Designing a minibinder against the ChpT C-terminal domain

The target is a Pseudoruegeria protein containing a histidine phosphotransferase ChpT C-terminal domain, and the sequence used here may cover just one domain of it. The binding site is a mostly helical surface, with nonpolar side chains through its middle and charged and polar ones alongside.

Target sequence: MPERLTDDLAGLVGARICHDVINPLGAIGNGLELLLLTLDAPAPEVELLEASVRNAQSRVKFLRIAFGPARDSAPVAAPEIRAIIEGFTTGSRHEIAWRIDEDLARKHLRRAFLMLLCLLPALPRGGRLVADSDGRSLALTATGPRVLREPDLWEPMLAGRRPEAPSAATVQFALLADDIATEGLSPEVEEAEERLLFRL

Starting binder, with 82 residues and three helices: HSEREVFEREKKQLAKFAEQLLDGLADLPDNDDVEEVVDLVADFLDRFAPAVSPEELEDALDEFAEALDRFADSRDDRRRRR

Predicted complex (target, then binder):
């Protein structure tokens, strides 16, 4: 009965969006402060402000796709996806290599973005994420100095069940669990000391 | 790049950022918490639109970030009371 938890999840998504945009807003404020200190907006300070605004916009585009509806059938062009990923990861301790060259339907892009959001906390000391597709399934590989796969989040999600105590920080696991159950997906996970493969 | 040109260009891009937030929130199911975030974004846009200086814009951004932080903290407090 996933719809019984829809109001709770919507509130958690709202809180998650608030959390995820605070740092980009801070970066823009810092850029504006630098502009206030100069008379002729020197090029490095202007570039920093412009980059901060672009990163904030990219963050919001990412969140709209990951937390929005699964039913939008219009494809997103591969160059646009790469721009979103690039802006999303700027300044992060995580790198994302997006190796998928085809345009993706919104529901498949949403799935990939939710998979990314589940893997970020699995790399608590940073690392690298590689996104691949064979045309039928999505394969994300996380590599880093430490891999932490929280069983209370991953085990129910892989079984198509929402974790019992979701929070704003973990709402992506509940959303991806719903997608797995609704679409009848068969998740594959391979874990090693510094590597985690997640295929859907 | 004059300071005014940069300010006006980035102010326009920040408006797009806020509008994208509203669009994303509009896709969510009706919920009191979601409505509160929508109100926070709308309040920001009301403070943002008349800003004529980087200082006024920074003040609006600071208030917005603080409001978002308070909202997120209150949501965490509700869970701790269970």
């Amino acid at each position: 009965m996933p719809e019984r938890l829809t109001d709770d999840l919507a509130g958690l998504v709202g809180a998650r969006i608030c959390h995820d945009v605070i740092n980009p807003l801070g970066a823009i404020g810092n850029g504006l402060e630098l502009l206030l200190l100069t008379l002729d907006a020197p090029a490095p300070e202007v570039e920093l402000l412009e980059a901060s605004v672009r990163n904030a916009q990219s963050r919001v585009k990412f969140l709209r796709i990951a937390f929005g509806p699964a039913r939008d059938s219009a494809p997103v062009a591969a160059p646009e996806i790469r721009a979103i990923i690039e802006g999303f990861t700027t300044g992060s301790r995580h790198e994302i290599a997006w190796r998928i060259d085809e345009d993706l339907a919104r529901k498949h892009l949403r799935r990939a973005f939710l998979m990314l959001l589940c893997l970020l906390p699995a790399l608590p000391r940073g690392g690298r994420l590689v996104a691949d597709s064979d045309g039928r399934s999505l394969a994300l590989t996380a590599t880093g100095p430490r891999v932490l796969r929280e069983p209370d989040l991953w085990e129910p999600m892989l079984a198509g069940r929402r974790p019992e105590a979701p929070s704003a920080a973990t709402v992506q696991f509940a959303l991806l669990a719903d997608d797995i159950a609704t679409e009848g997906l068969s998740p594959e996970v391979e874990e090693a000391e510094e590597r985690l493969l997640f295929r859907l | 790049h004059s300071e005014r040109e940069v300010f006006e260009r980035e102010k326009k891009q920040l408006a797009k950022f806020a509008e994208q937030l509203l669009d994303g929130l509009a896709d969510l199911p009706d919920n009191d918490d979601v409505e509160e975030v929508v109100d926070l974004v709308a309040d920001f846009l009301d403070r943002f639109a008349p800003a004529v200086s980087p200082e006024e814009l920074e003040d609006a951004l600071d208030e917005f970030a603080e409001a978002l932080d308070r909202f997120a903290d209150s949501r965490d407090d509700r869970r701790r009371r269970r």

All structures and outcomes here are computed predictions, and none comes from a measurement. Each step makes one mutation in the binder and compares the result with the incumbent, the best design up to that point.

1. What happens with A65L, in the binder's third helix? The variant ranks worse than the starting design. The original alanine only grazes the target's I22 and L25, and with leucine the complex can no longer be modelled with confidence. A larger nonpolar side chain might seem a natural partner for these residues, but there may be too little room for it. The starting design remains the incumbent.

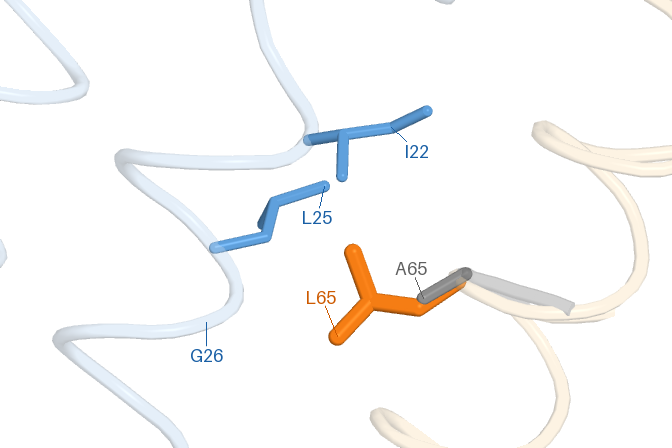
A65L beside the target's I22, L25 and G26, with the old side chain in gray, the new one in orange and target residues in blue. Only one of the repeated predictions is pictured each time, with dashes for its possible hydrogen bonds; some don't hold up in repeat predictions, and the text doesn't count them.

2. How does N31H fare, in the loop after the first helix? It underperforms badly in silico and is dropped. The binder's N31 hydrogen-bonds to the backbone of the target's D7 and rests against the target's A10, whereas the histidine variant has no reliable placement. Histidine can also form hydrogen bonds, but its bulkier ring probably cannot reproduce the geometry of the small asparagine amide.

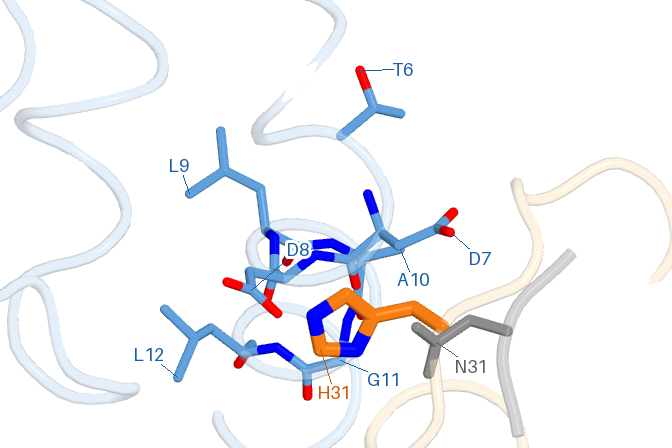
N31H, laid onto the earlier design's pose, near the target's D7, A10 and G11.

3. What does L14K do in the first helix? This mutation is computed to be highly unfavorable. The binder's L14 makes a nonpolar contact with the target's I28, and with lysine in its place the binding mode becomes uncertain. A charged group is costly to shield from water without a partner, and isoleucine offers none, which is a likely reason for the loss. Leucine stays.

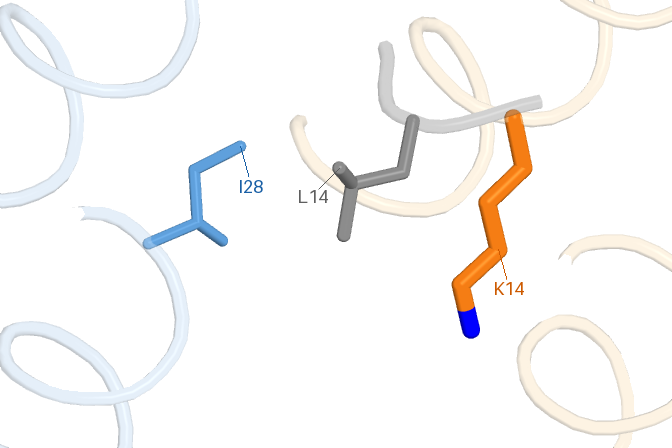
L14K, superimposed on the earlier design's pose, with the target's I28.

4. What is the effect of A65G, in the third helix? It outperforms the incumbent in silico. Glycine, like alanine, lies only just within reach of the target's I22 and L25, so no new contact explains the gain. Together with A65L, the result suggests that smaller is better here, perhaps because the helix can settle more comfortably against the target, even though glycine usually makes helices less stable. A65G is carried forward in the new incumbent.

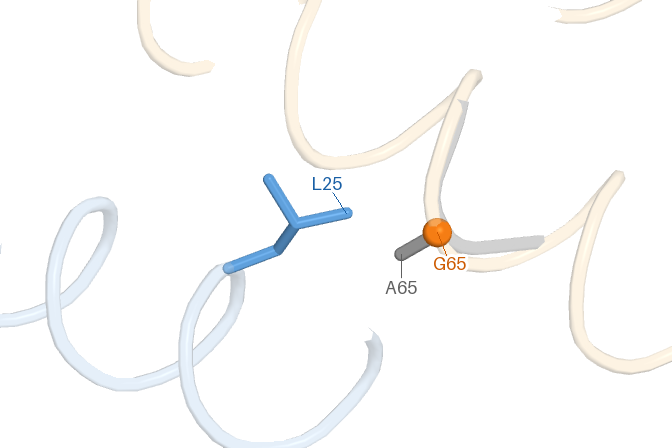
A65G next to the target's L25.

5. Where does Q20I, in the first helix, leave the design? It ranks far worse, and the incumbent stands. The binder's Q20 brushes the target's Q57, V60, K61 and R64, while the isoleucine variant cannot be placed with any certainty. Such light contacts do not explain so large a drop. One possibility is that a flexible, polar side chain suits these mostly polar neighbors better than a stiff, branched, nonpolar one.

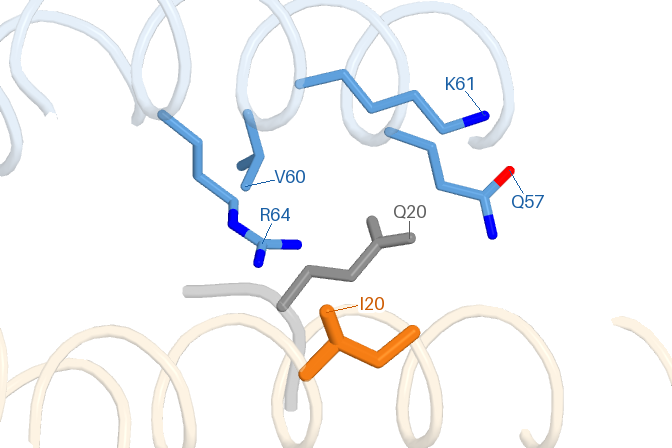
Q20I, overlaid on the earlier design's pose, with the target's Q57, V60, K61 and R64.

6. How does the design respond to V37Q, in the second helix? The change is computed to be strongly unfavorable and is discarded. The binder's V37 sits against the target's C18, a compact and largely nonpolar pairing. With glutamine, the predicted complex is unreliable. The longer side chain may crowd this spot, or its amide may be left without hydrogen-bond partners.

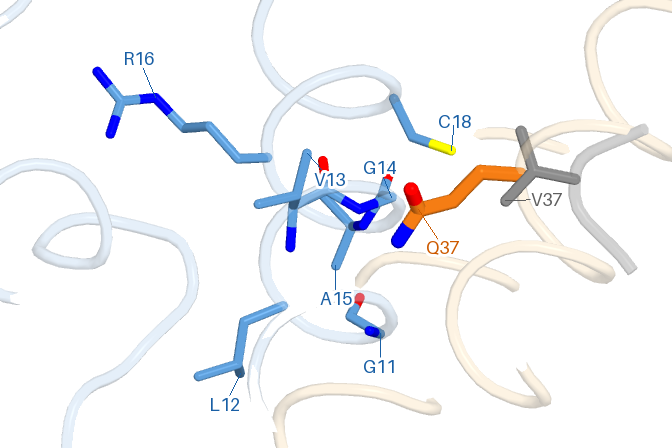
V37Q, set onto the earlier design's pose, near the target's G14, A15 and C18.

7. What comes of L57E, in the third helix? The variant falls far below the incumbent in the ranking. The binder's L57 meets the target's L32, leucine against leucine, and no clear binding arrangement survives the switch to glutamate. As with L14K, the likely problem is a charge placed against a greasy surface, this time a negative one. The mutation is not kept.

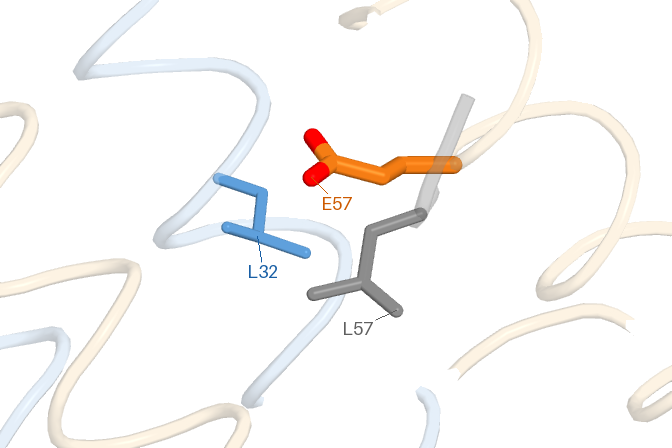
L57E, laid onto the earlier design's pose, with the target's L32.

8. What follows from G24A, late in the first helix? It ranks far better than the incumbent. Glycine makes only marginal contact with the target's R64, whereas the alanine methyl group rests against it. The binder's D27 also gains a salt bridge to the same arginine. The methyl may help hold the long arginine side chain where the aspartate can reach it, and alanine's preference for helices may steady this stretch as well. The new incumbent carries both G24A and A65G.

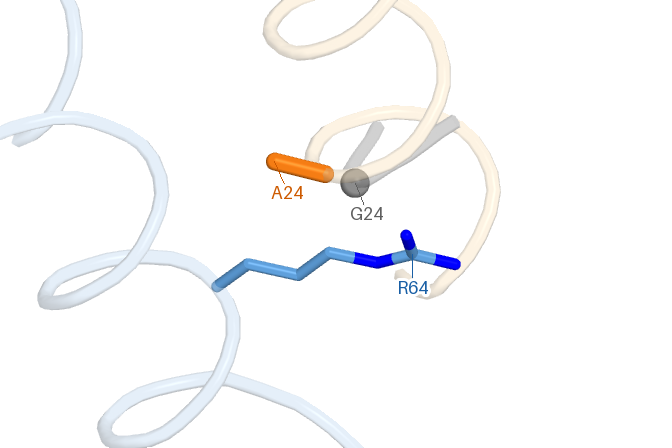
G24A beside the target's R64.

9. How does V6L do, early in the first helix? It underperforms by a wide margin in silico. The binder's V6 nestles against the target's V46, and the leucine version yields only a doubtful model of the complex. Both side chains are nonpolar, so the difference probably lies in shape: leucine reaches farther and branches at a different point. Even a conservative substitution can matter greatly in a prediction, and valine is retained.

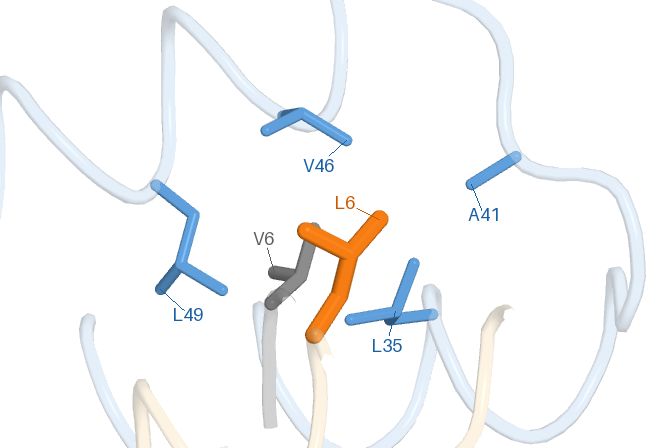
V6L among the target's L35, A41, V46 and L49.

10. What is the result of H1P, at the binder's N-terminus? It is computed to be very unfavorable, so histidine stays. The binder's H1 has only a glancing contact with the target's A41, yet the proline variant has no dependable position on the target. The contacts do not account for this, and the result is weak grounds for treating the terminus as an anchor.

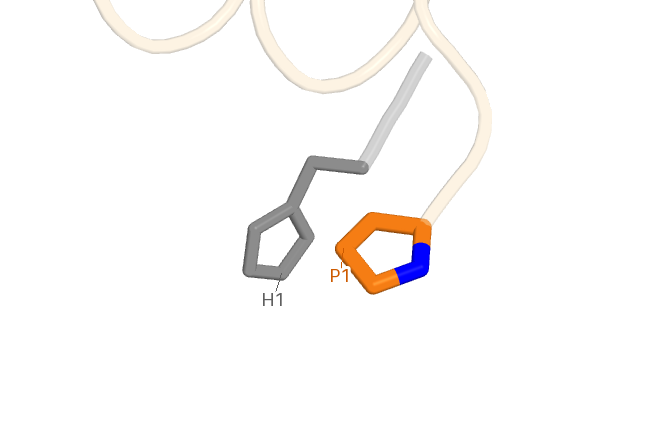
H1P, with no target residue close enough to be drawn.

11. How does P29E turn out, in the loop between the first two helices? This variant ranks much worse and is set aside. The binder's P29 lies against the target's A10, and with glutamate the way the proteins meet is left in doubt. Proline supplies both a compact nonpolar surface and a constrained backbone. Losing either could disturb the loop that also presents the binder's L28 and N31 to the target.

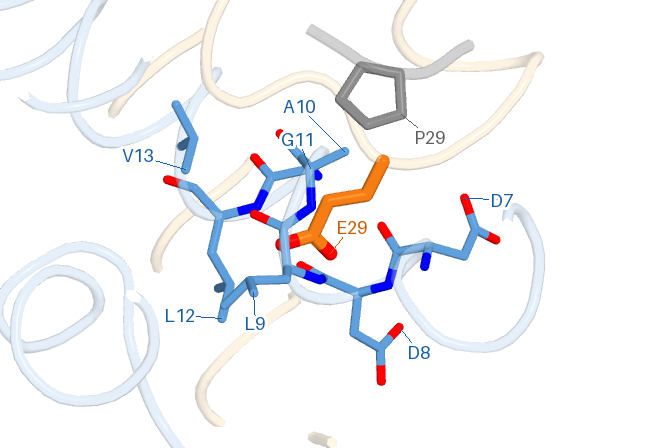
P29E, superimposed on the earlier design's pose, near the target's D7, A10 and V13.

12. What does E3Q bring to the start of the first helix? The ranking is essentially unchanged. The binder's E3 skims the target's L35, T38, L39 and A41. Glutamine engages more closely, hydrogen-bonding to the backbone of the target's L35 and T38 and leaning on that leucine. Its amide can donate hydrogen bonds, which a charged glutamate cannot, but at this edge of the site they may merely replace bonds to water. The added contacts bring no clear predicted benefit, and the incumbent keeps E3.

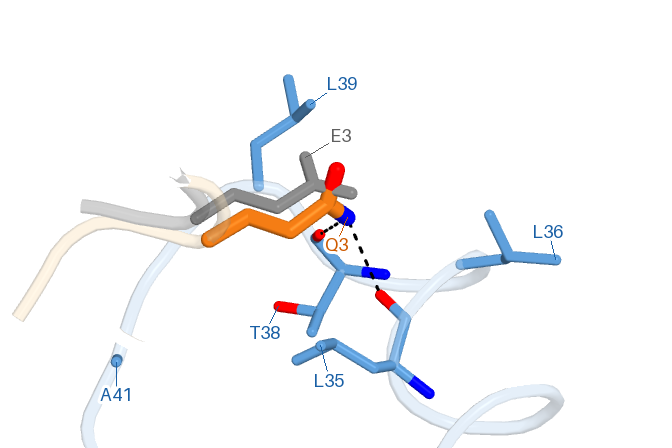
E3Q with the target's L35, L36, T38, L39 and A41.

13. What happens when the first helix takes D23G? The design underperforms severely in silico. In the incumbent, the binder's D23 lies along the target's R64 and forms a salt bridge with it, while the glycine variant gives no trustworthy complex. Glycine removes both the charge and the side-chain surface, and it may loosen the helix too. These effects cannot be separated here, but the loss fits an important role for the contacts around that arginine. Aspartate is kept.

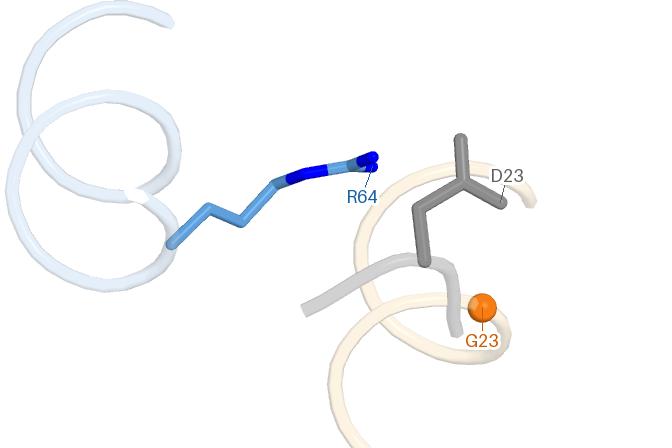
D23G next to the target's R64.

14. How does L28K perform, just past the first helix? It is computed to be far less favorable than the incumbent and goes no further. The binder's L28 is in nonpolar contact with the target's V13, and lysine leaves the binder's placement unresolved. Although it sits in a loop, this leucine appears to act like those at binder positions 14 and 57, covering a hydrophobic spot that is poorly suited to a charge.

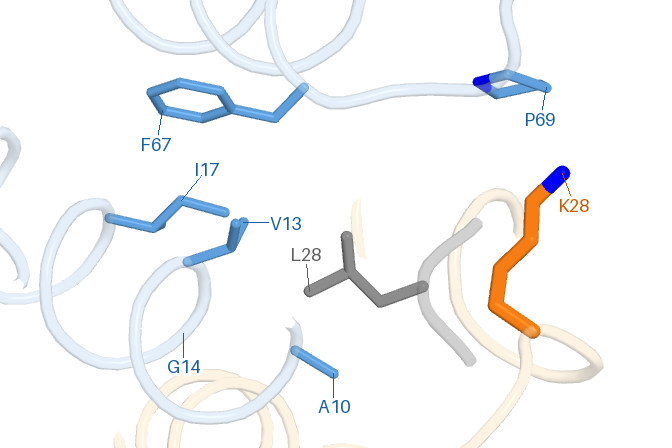
L28K, overlaid on the earlier design's pose, with the target's A10, V13, I17, F67 and P69.

15. What is the outcome of F17H, in the first helix? It ranks far behind the incumbent. The binder's F17 spreads its ring across the target's L25, A56, Q57 and V60, and the histidine variant cannot be positioned convincingly. Histidine is also aromatic, but it is smaller and much more polar. This patch seems to need the broad hydrophobic face of phenylalanine, which stays in place.

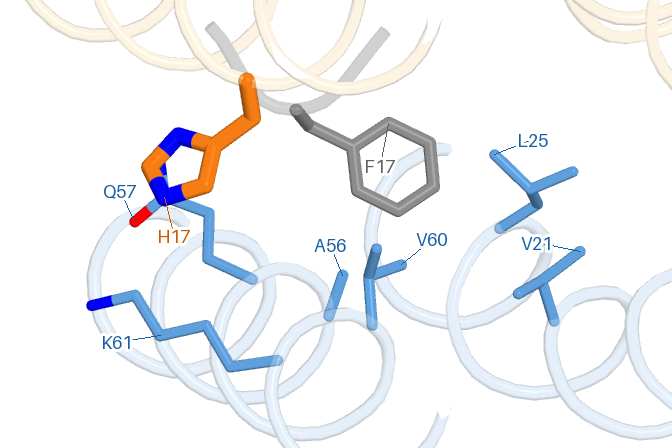
F17H, set onto the earlier design's pose, among the target's V21, L25, A56, Q57, V60 and K61.

16. What does R79F do, near the end of the third helix? It performs about as well as the incumbent in silico. The binder's R79 only just reaches the target's P166, while phenylalanine settles against the target's L12. That is a chemically reasonable pairing, but the end of a helix may be too mobile or exposed to profit from it. With no clear gain, the mutation is not adopted.

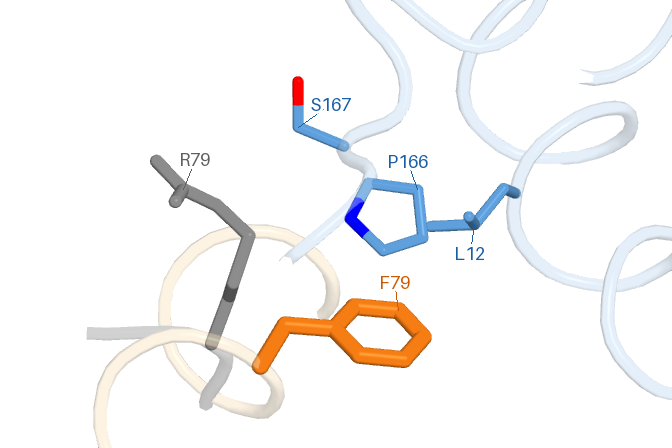
R79F with the target's L12, P166 and S167.

17. How does P29Y fare, in the loop after the first helix? It ranks much worse than the incumbent, which again stands. The contact between the binder's P29 and the target's A10 gives way to an uncertain complex. Since an acidic side chain and a large aromatic one both do poorly here, the simplest inference is that proline's compact shape or backbone constraint is what matters.

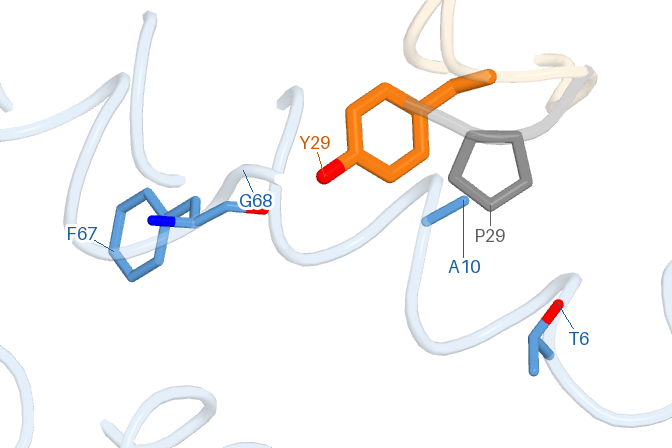
P29Y, laid onto the earlier design's pose, near the target's T6, A10, F67 and G68.

The best design overall carries G24A and A65G. It ranks far better than the start, and its interface is predicted with confidence.

Final binder sequence: HSEREVFEREKKQLAKFAEQLLDALADLPDNDDVEEVVDLVADFLDRFAPAVSPEELEDALDEFGEALDRFADSRDDRRRRR

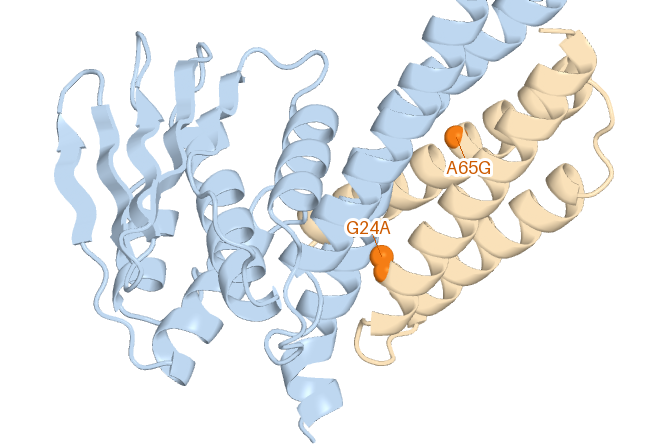
The whole final complex, with the target in pale blue, the binder in pale orange and the side chains that differ from the start as orange spheres.

What, then, does this target want from a binder? The predictions favor well-fitted nonpolar side chains along its helices: the binder's F17 on the patch around the target's L25 and V60, L14 on the target's I28, L57 on the target's L32, V37 on the target's C18 and V6 on the target's V46. The binder's L61, F64, L68 and F71 extend this surface in the model, though they are untested. In the binder's loop, the predictions favor leucine at 28 against the target's V13, proline at 29 against the target's A10, and asparagine at 31 to hydrogen-bond with the target's D7.

Around the target's R64, the favored arrangement is a small alanine at binder position 24, flanked by the salt-bridging D23 and D27. Glutamine is preferred to isoleucine at binder position 20, and glycine is the best of the residues tried at 65, facing the target's I22 and L25. The changes to avoid, by these predictions, are charged or polar groups at the nonpolar contacts, extra bulk at binder positions 6 and 65, replacement of the loop proline, glycine at 23 and, for unclear reasons, proline at 1. The added edge contacts from binder positions 3 and 79 make little predicted difference.